The target is pyridoxamine 5'-phosphate oxidase. The site lies along its N-terminal helix and takes in a neighbouring strand and loop, plus an arginine from another helix.

Target sequence: MPTDTFRAIELLGRIPYGRVSASRRALPFTTVTRHLVLDDGRLMLRLHRGYDYHRALDGSVVAYEADNVNSGAADTWSVQFTGTARVAAPAAAERERFGATPRLADGEPFDPVFLRIEPEFVTLHWLTEVPAHHLAHSA

Starting design, a 69-residue minibinder: SEAIEAARLALELFDEAGDDPGSIDGAKNASRVFLRRQGVKLPPDFLNASPERVKEILREELAKLEAAQ

Structure prediction before any mutation:
């Protein structure tokens, strides 16, 4: 049977985005990031440098979350973990896997910065038998 | 062995995924991570290969591992 770690890696690989959360000057923040699951099971994140979140994330213990809530699926899952984030340069193969960047971030040219996280304390949640009418969401 | 178990679980993920592109991508990522942890070498284009090619690769590796035990 798959372990929670095995299933978490599979779920994170299904989707390209998640949300990272940390504190900055004692205030919590959350931001959406593009992610990849690396060959060693760690995550690499891609952010816009101009938002400056990478400075608060580097060296910090963060929470990460990904889910399929807005996919239109009736049953939903979420993956949560913590870990220390570090600014890191991706290998050439990893940069290729990220693919092209968005052209703009809030009207500025997108300028990528990358972080790496080792997942710890992984938790999976499932919502099942959900009435389809109340959760369908086109966005 | 752990390598045999990882290869069998990988094939099960592709059965679960059917034709769903997201689930296929998840299965590919998990397969690559856990087989590499067990020392199984996969081709560099594994994540870009067709689902049929990926399953072919996994079945070949499973057969090699079973023959060696």
């Amino acid at each position: 049977m798959p372990t929670d770690t095995f299933r978490a890696i599979e779920l994170l690989g299904r989707i390209p985005y998640g949300r990272v959360s940390a504190s900055r000057r004692a205030l919590p923040f959350t931001t959406v990031t593009r992610h990849l699951v690396l060959d060693d099971g760690r995550l690499m994140l891609r952010l816009h440098r101009g938002y400056d979140y990478h400075r608060a994330l580097d060296g910090s213990v963060v929470a990460y979350e990904a889910d399929n809530v807005n996919s239109g699926a009736a049953d939903t899952w979420s993956v949560q973990f913590t870990g220390t984030a570090r600014v890191a340069a991706p290998a050439a193969a990893e940069r290729e896997r990220f693919g092209a960047t968005p052209r703009l971030a809030d009207g500025e040219p997108f300028d990528p910065v990358f972080l790496r996280i080792e997942p710890e304390f992984v938790t999976l949640h499932w919502l099942t038998e959900v009435p389809a009418h109340h959760l369908a969401h086109s966005a | 062995s752990e390598a045999i178990e990882a290869a069998r679980l990988a094939l099960e993920l592709f059965d679960e995924a059917g034709d769903d592109p997201g689930s296929i991508d998840g299965a590919k990522n998990a397969s690559r991570v856990f087989l590499r942890r067990q020392g199984v070498k996969l081709p560099p284009d594994f994540l870009n290969a067709s689902p049929e090619r990926v399953k072919e690769i996994l079945r070949e590796e499973l057969a090699k591992l079973e023959a060696a035990q």

The target offers a hydrophobic patch at Phe6 and Ile9, bordered by charged Arg7, Glu10, Arg14, Asp39 and Arg97. The binder meets it mainly with its first two helices. All structures and binding effects here are computed, and none is an experimental measurement.

## Design 1: Leu13Phe and Gly22Asp

Leu13Phe and Gly22Asp on the binder: predicted binding is far up on the starting design. In helix 1, Leu13 rests against target Phe6 and Glu10; Phe13 keeps both and reaches Arg7. Position 22, in helix 2, only grazes target Arg14 before and after. Binder Ala6 and Ala10 now meet target Phe6, and binder Glu2 hydrogen-bonds to the backbone of target Met1, while binder Phe34 loses target Thr5 and Ile9.

The aromatic ring plausibly fills out the interface, though neither swap is tested alone. Both enter the working design.

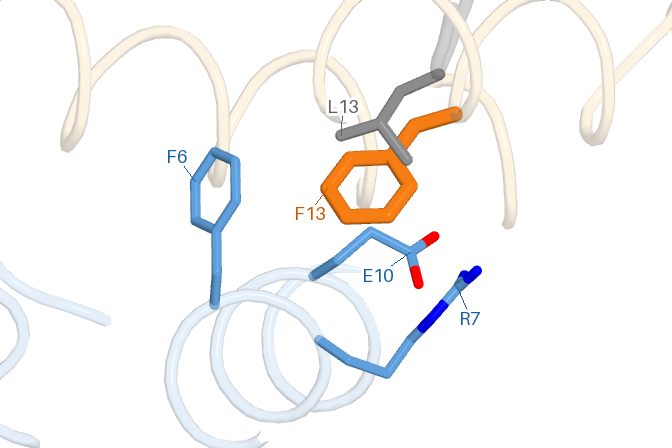
Leu13Phe beside target Phe6, Arg7 and Glu10, with the old side chain gray, the new one orange and target residues blue. Throughout, dashed lines are the polar contacts of just the one model drawn; a bond that most other predictions lack is treated as absent in the text.

## Design 2: Arg36Gln

The thing to know about Arg36Gln is that it weakens the predicted interaction relative to the working design. Arg36, in helix 2, lies against target Asp39 and forms a salt bridge with it. The shorter, neutral glutamine hardly reaches that residue, which probably explains the loss. Arg36 stays.

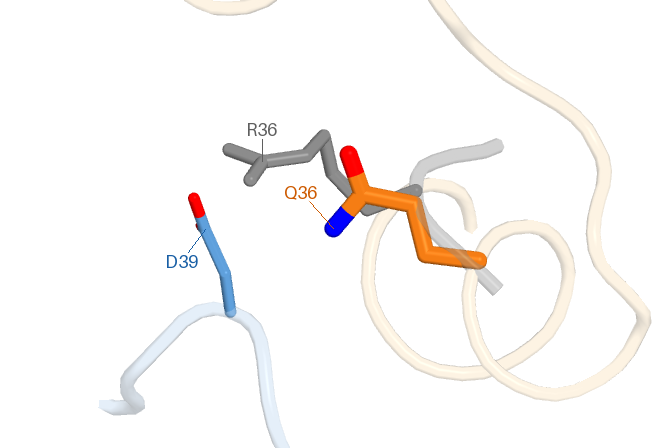
Arg36Gln beside target Asp39.

## Design 3: Asn29Ala

Asn29Ala against the working design: the predicted advantage goes to the variant. Asn29, in helix 2, contacts target Gly13 and hydrogen-bonds to Arg97. Alanine only brushes target Ile9 and Gly13, but binder Leu47, in a loop, gains contact with Arg97. A small nonpolar residue may fit here well enough to outweigh the lost hydrogen bond. Ala29 is carried forward.

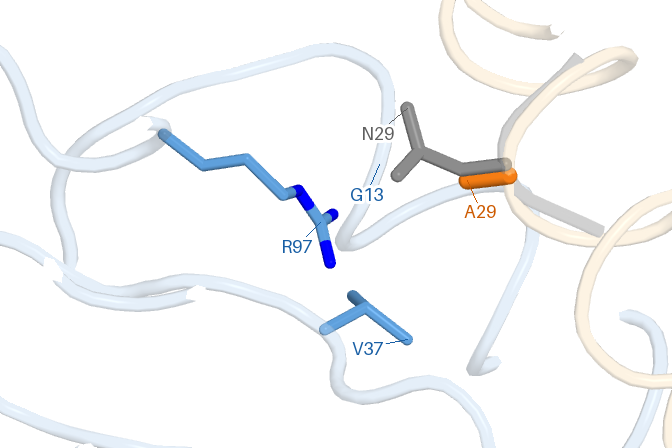
Asn29Ala with target Gly13, Val37 and Arg97.

## Design 4: Gly26Glu

Given Gly26Glu, the model expects greatly diminished binding. Gly26, in helix 2, lightly touches target Glu10, Gly13 and Arg14, and the variant cannot be placed reliably on the target. The helices probably pass too closely here for a long side chain, and Glu10 could repel the added charge. Gly26 stays.

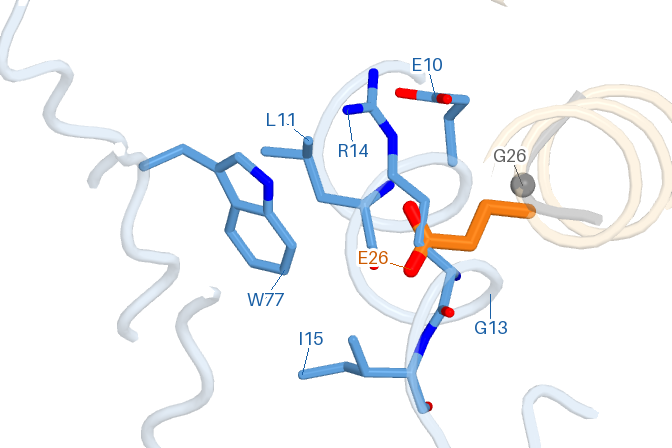
Gly26Glu laid onto the earlier pose, with target residues including Glu10, Gly13 and Arg14.

## Design 5: Glu2Lys and Arg36Met

With Glu2Lys and Arg36Met introduced, predicted affinity falls. Lys2, in helix 1, gives up the packing and backbone hydrogen bond that Glu2 makes with target Met1. Met36 still lies against target Asp39 but cannot form the salt bridge. Either loss could matter, and new contacts from binder Ala30 and Phe34 to target Ile9 apparently do not compensate. Neither swap is kept.

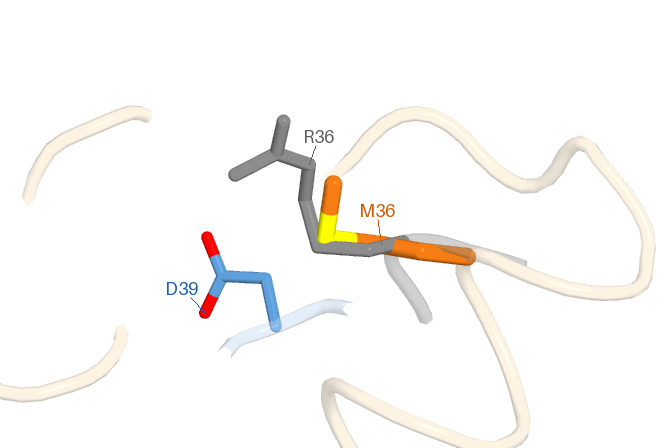
Arg36Met beside target Asp39.

## Design 6: Ala10Trp and Asp25Glu

Ala10Trp and Asp25Glu on the binder: modelled binding is sharply down against the working design. Ala10, in helix 1, sits against target Phe6, while Asp25, in helix 2, just grazes target Gly13. No dependable binding arrangement emerges for the variant. Tryptophan crowding Phe6 is a likely cause, but the paired swaps cannot be separated. Both are dropped.

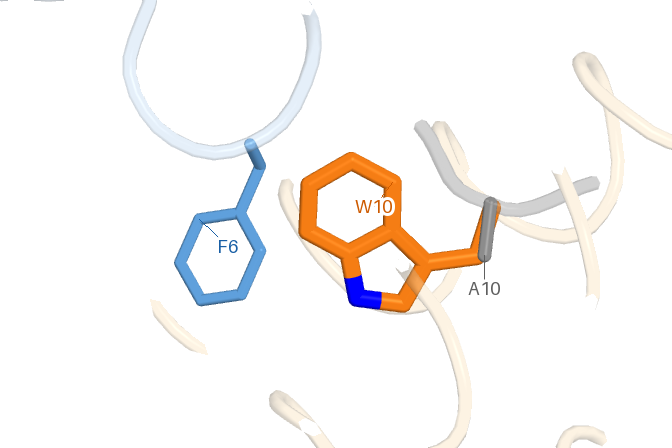
Ala10Trp beside target Phe6.

## Design 7: Glu16Met and Ala27Asn

The main point about Glu16Met with Ala27Asn is that the pair greatly weakens the computed interaction. Glu16, in helix 1, forms a salt bridge with target Arg7, whereas methionine finds no lasting partner. Position 27, in helix 2, skims target Glu10 either way. The lost charge pair may be responsible, though asparagine could contribute. The working design is unchanged.

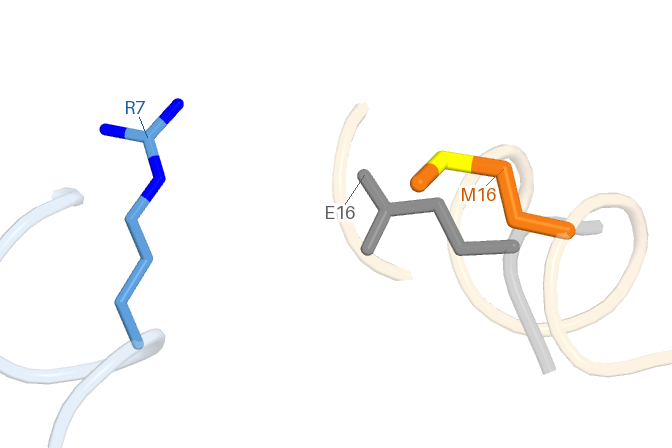
Glu16Met beside target Arg7.

## Design 8: Ala27Arg and Val33Gln

Ala27Arg and Val33Gln against the working design: a large predicted advantage to the working design. Ala27 is at the fringe of target Glu10, and Val33, in helix 2, nestles against target Ile9, Asp39 and Gly41. The variant's position on the target is uncertain. Glutamine may be too long and polar for the valine's niche, or arginine too bulky at 27. Neither is kept.

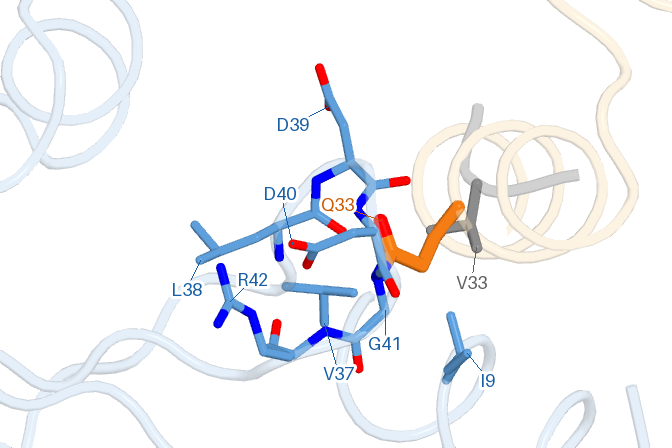
Val33Gln laid onto the earlier pose, with target residues including Ile9, Asp39 and Gly41.

## Design 9: Glu2Asn

Given Glu2Asn, the model expects much poorer binding. Asparagine loses the hydrogen bond to the backbone of target Met1 and scarcely touches that residue. Binder Arg32, Arg37 and Leu47 also lose packing against target Asp39, Met1 and Arg97, respectively, although target Thr5 and Ile9 gain contacts. This suggests that the hydrogen bond helps seat the whole binder. Glu2 stays.

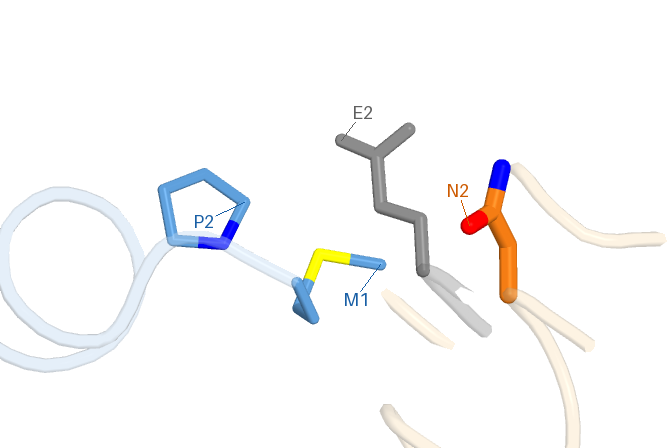
Glu2Asn with target Met1 and Pro2.

## Design 10: Val33Arg and Arg37Met

With Val33Arg and Arg37Met introduced, computed affinity falls steeply. Val33 normally fits against target Ile9, Asp39 and Gly41, and Arg37, a turn further along helix 2, leans on target Met1. The model cannot settle on a placement for the variant. Arginine may overfill the valine's space, though the swap at 37 could also cost binding. Both are discarded.

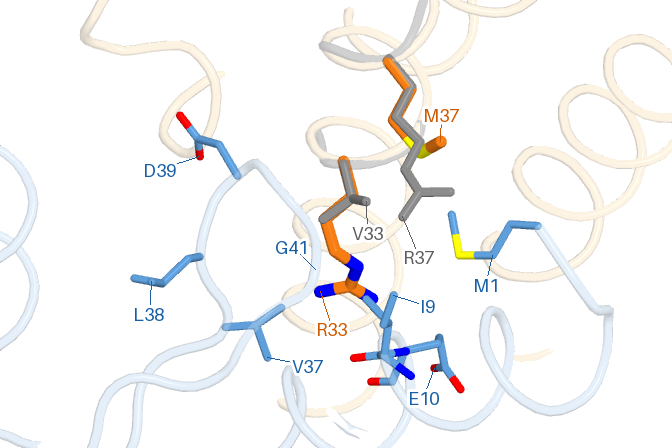
Val33Arg and Arg37Met laid onto the earlier pose, with target residues including Met1, Ile9, Asp39 and Gly41.

## Design 11: Ser23Ala

Ser23Ala on the binder: predicted binding is about flat against the working design. At this helix 2 position, both residues make only glancing contact with target Glu10 and Arg14, so the hydroxyl appears to add little. Ser23 remains.

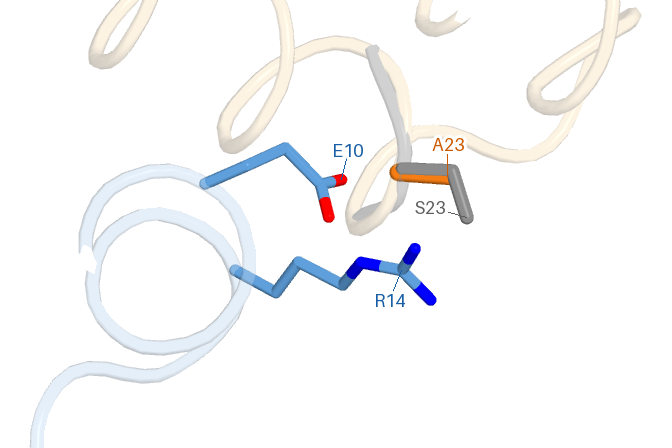
Ser23Ala with target Glu10 and Arg14.

## Design 12: Lys64Glu

The thing to know about Lys64Glu is that it weakens the modelled interaction. Position 64 is in helix 3, where neither residue keeps any contact with the target, so the contacts do not explain the result. Lys64 stays.

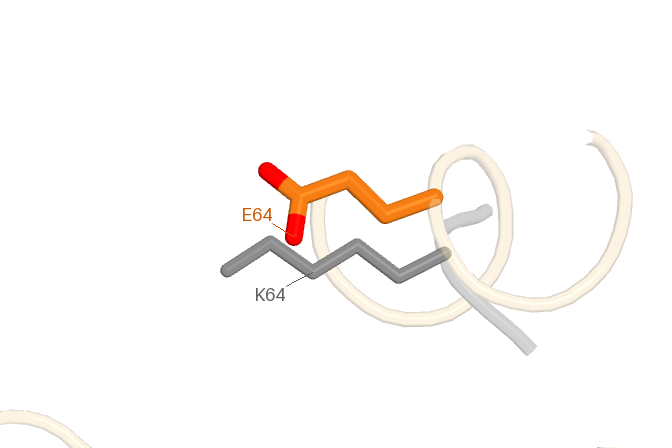
Lys64Glu, with no target residue near enough to be drawn.

## Design 13: Ala6Leu

Ala6Leu against the working design: in predicted binding, advantage to the variant. Binder Ala6, in helix 1, by now only brushes target Phe6, while leucine packs against it. The longer hydrophobic side chain probably closes a gap and shields more of the ring from water. Leu6 joins the working design.

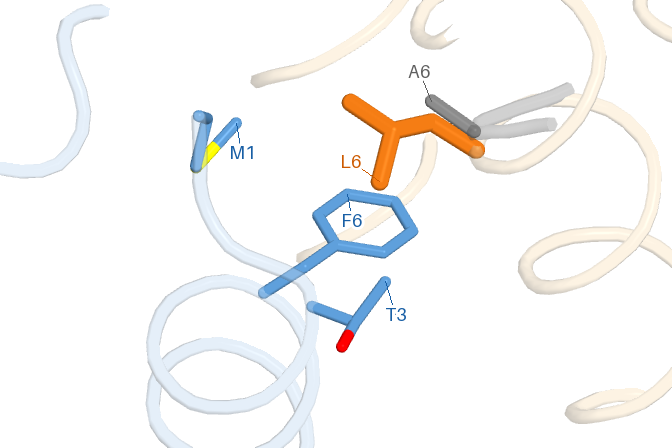
Ala6Leu with target Met1, Thr3 and Phe6.

## Design 14: Phe13His and Ala30Phe

Given Phe13His and Ala30Phe, expected binding is severely diminished. Binder Phe13 covers target Phe6, Arg7 and Glu10, and Ala30 meets Phe6 and Glu10 from helix 2. The variant yields no trustworthy complex. Histidine makes this central contact more polar, and phenylalanine adds bulk where room seems scarce; either could disrupt it. Neither is kept.

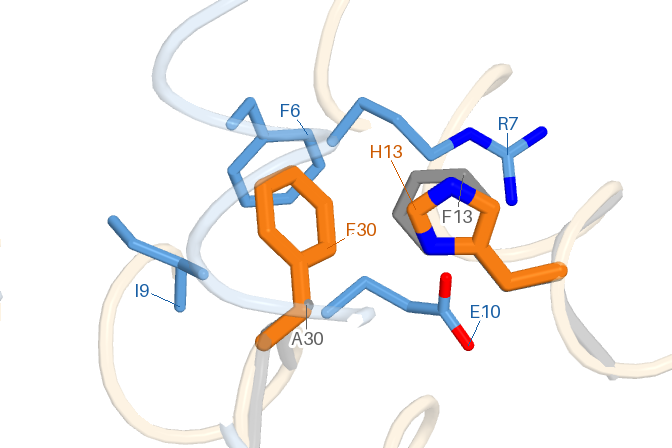
Ala30Phe and Phe13His laid onto the earlier pose, with target Phe6, Arg7, Ile9 and Glu10.

## Design 15: Ala30Leu

With Ala30Leu introduced, predicted affinity drops sharply. Leucine keeps alanine's contact with target Phe6 and trades Glu10 for Ile9. Meanwhile, binder Ala10 and Phe13 lose Phe6, and binder Glu16 loses its salt bridge to target Arg7. The larger side chain seems to prop helix 1 away from the target. Ala30 stays.

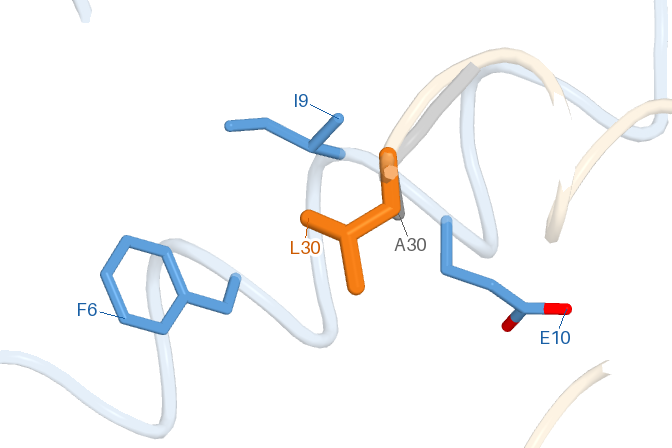
Ala30Leu with target Phe6, Ile9 and Glu10.

## Design 16: Glu2Asp

Glu2Asp on the binder: computed binding is roughly level with the working design. Aspartate no longer packs against target Met1 but preserves the hydrogen bond to its backbone. Since the similarly sized asparagine loses that bond and fares much worse, the carboxylate seems to matter more than length. Glu2 remains.

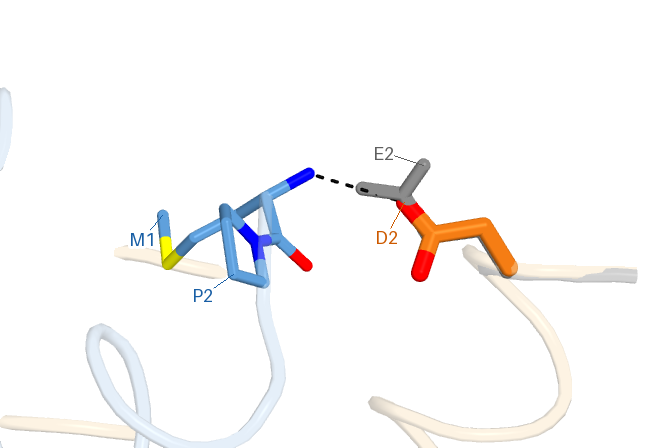
Glu2Asp with target Met1 and Pro2.

## Design 17: Arg36Tyr

The main point about Arg36Tyr is that it leaves the predicted interaction about as strong as before. Tyrosine gives up the salt bridge to target Asp39 but lies across both Asp39 and Asp40, and binder Arg32 gains packing against target Arg97. Broader contact may make up for the charge pair, something glutamine does not provide. Arg36 remains.

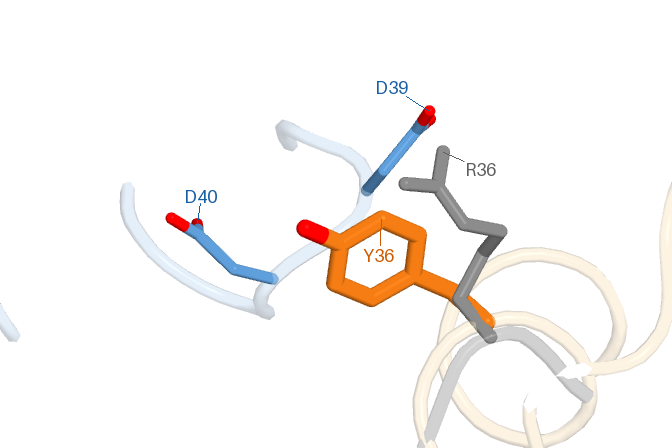
Arg36Tyr with target Asp39 and Asp40.

## Design 18: Glu16Lys and Phe34Leu

Glu16Lys and Phe34Leu against the working design: the prediction favors the working design by a wide margin. Lys16 loses the salt bridge to target Arg7 and may be repelled by it. In helix 2, Leu34 touches target Thr5 and Ile9 as well as Phe6, which Phe34 already meets. However, binder Leu6 loses Phe6, and Glu2 loses its hydrogen bond to target Met1. Each swap's share is unknown, and both are dropped.

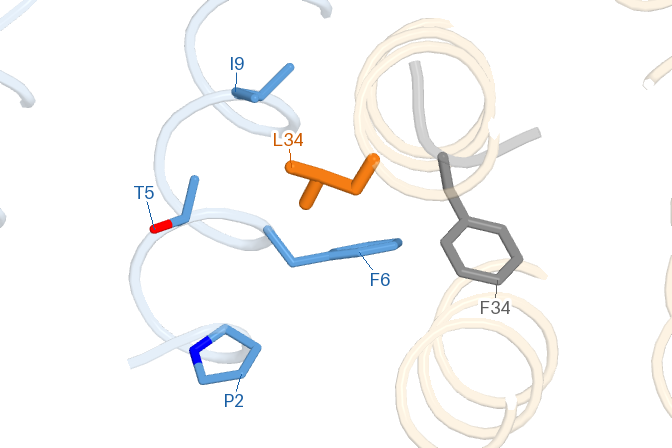
Phe34Leu with target Pro2, Thr5, Phe6 and Ile9.

## What the predictions favor

The best design overall is design 13, which carries Ala6Leu, Leu13Phe, Gly22Asp and Asn29Ala. It is predicted to bind far better than the start, with a confidently modelled interface.

Final sequence: SEAIELARLALEFFDEAGDDPDSIDGAKAASRVFLRRQGVKLPPDFLNASPERVKEILREELAKLEAAQ

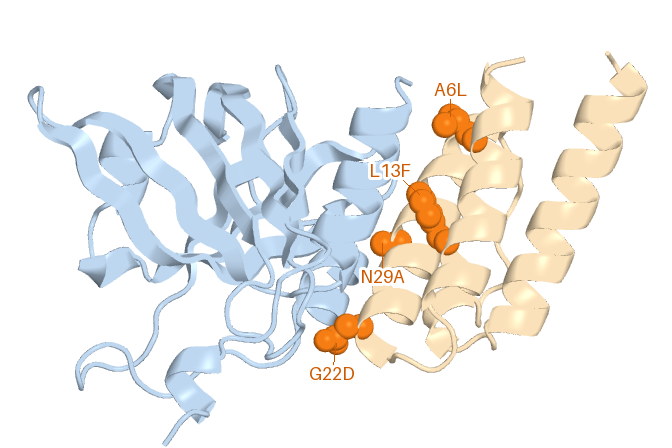
The final complex, with the target pale blue, the binder pale orange and side chains that differ from the start as orange spheres.

The predictions favor a fitted hydrophobic surround for target Phe6, built from binder Leu6, Leu9, Ala10, Phe13, Ala30 and Phe34, with Val33 against target Ile9. Extra bulk helps at binder position 6, but small residues are preferred at 26, 29 and 30. Paired swaps suggest, less firmly, keeping alanine at 10 and valine at 33.

Around that core, they favor an acidic residue at binder position 2 for the backbone of target Met1, and probably glutamate at 16 for target Arg7. Binder Arg32 and Arg36 pair with target Asp39, and tyrosine serves about as well at 36. The changes to avoid are those that crowd the close approach of helix 2, put long polar side chains at 33, or remove these outer polar contacts with nothing to replace them.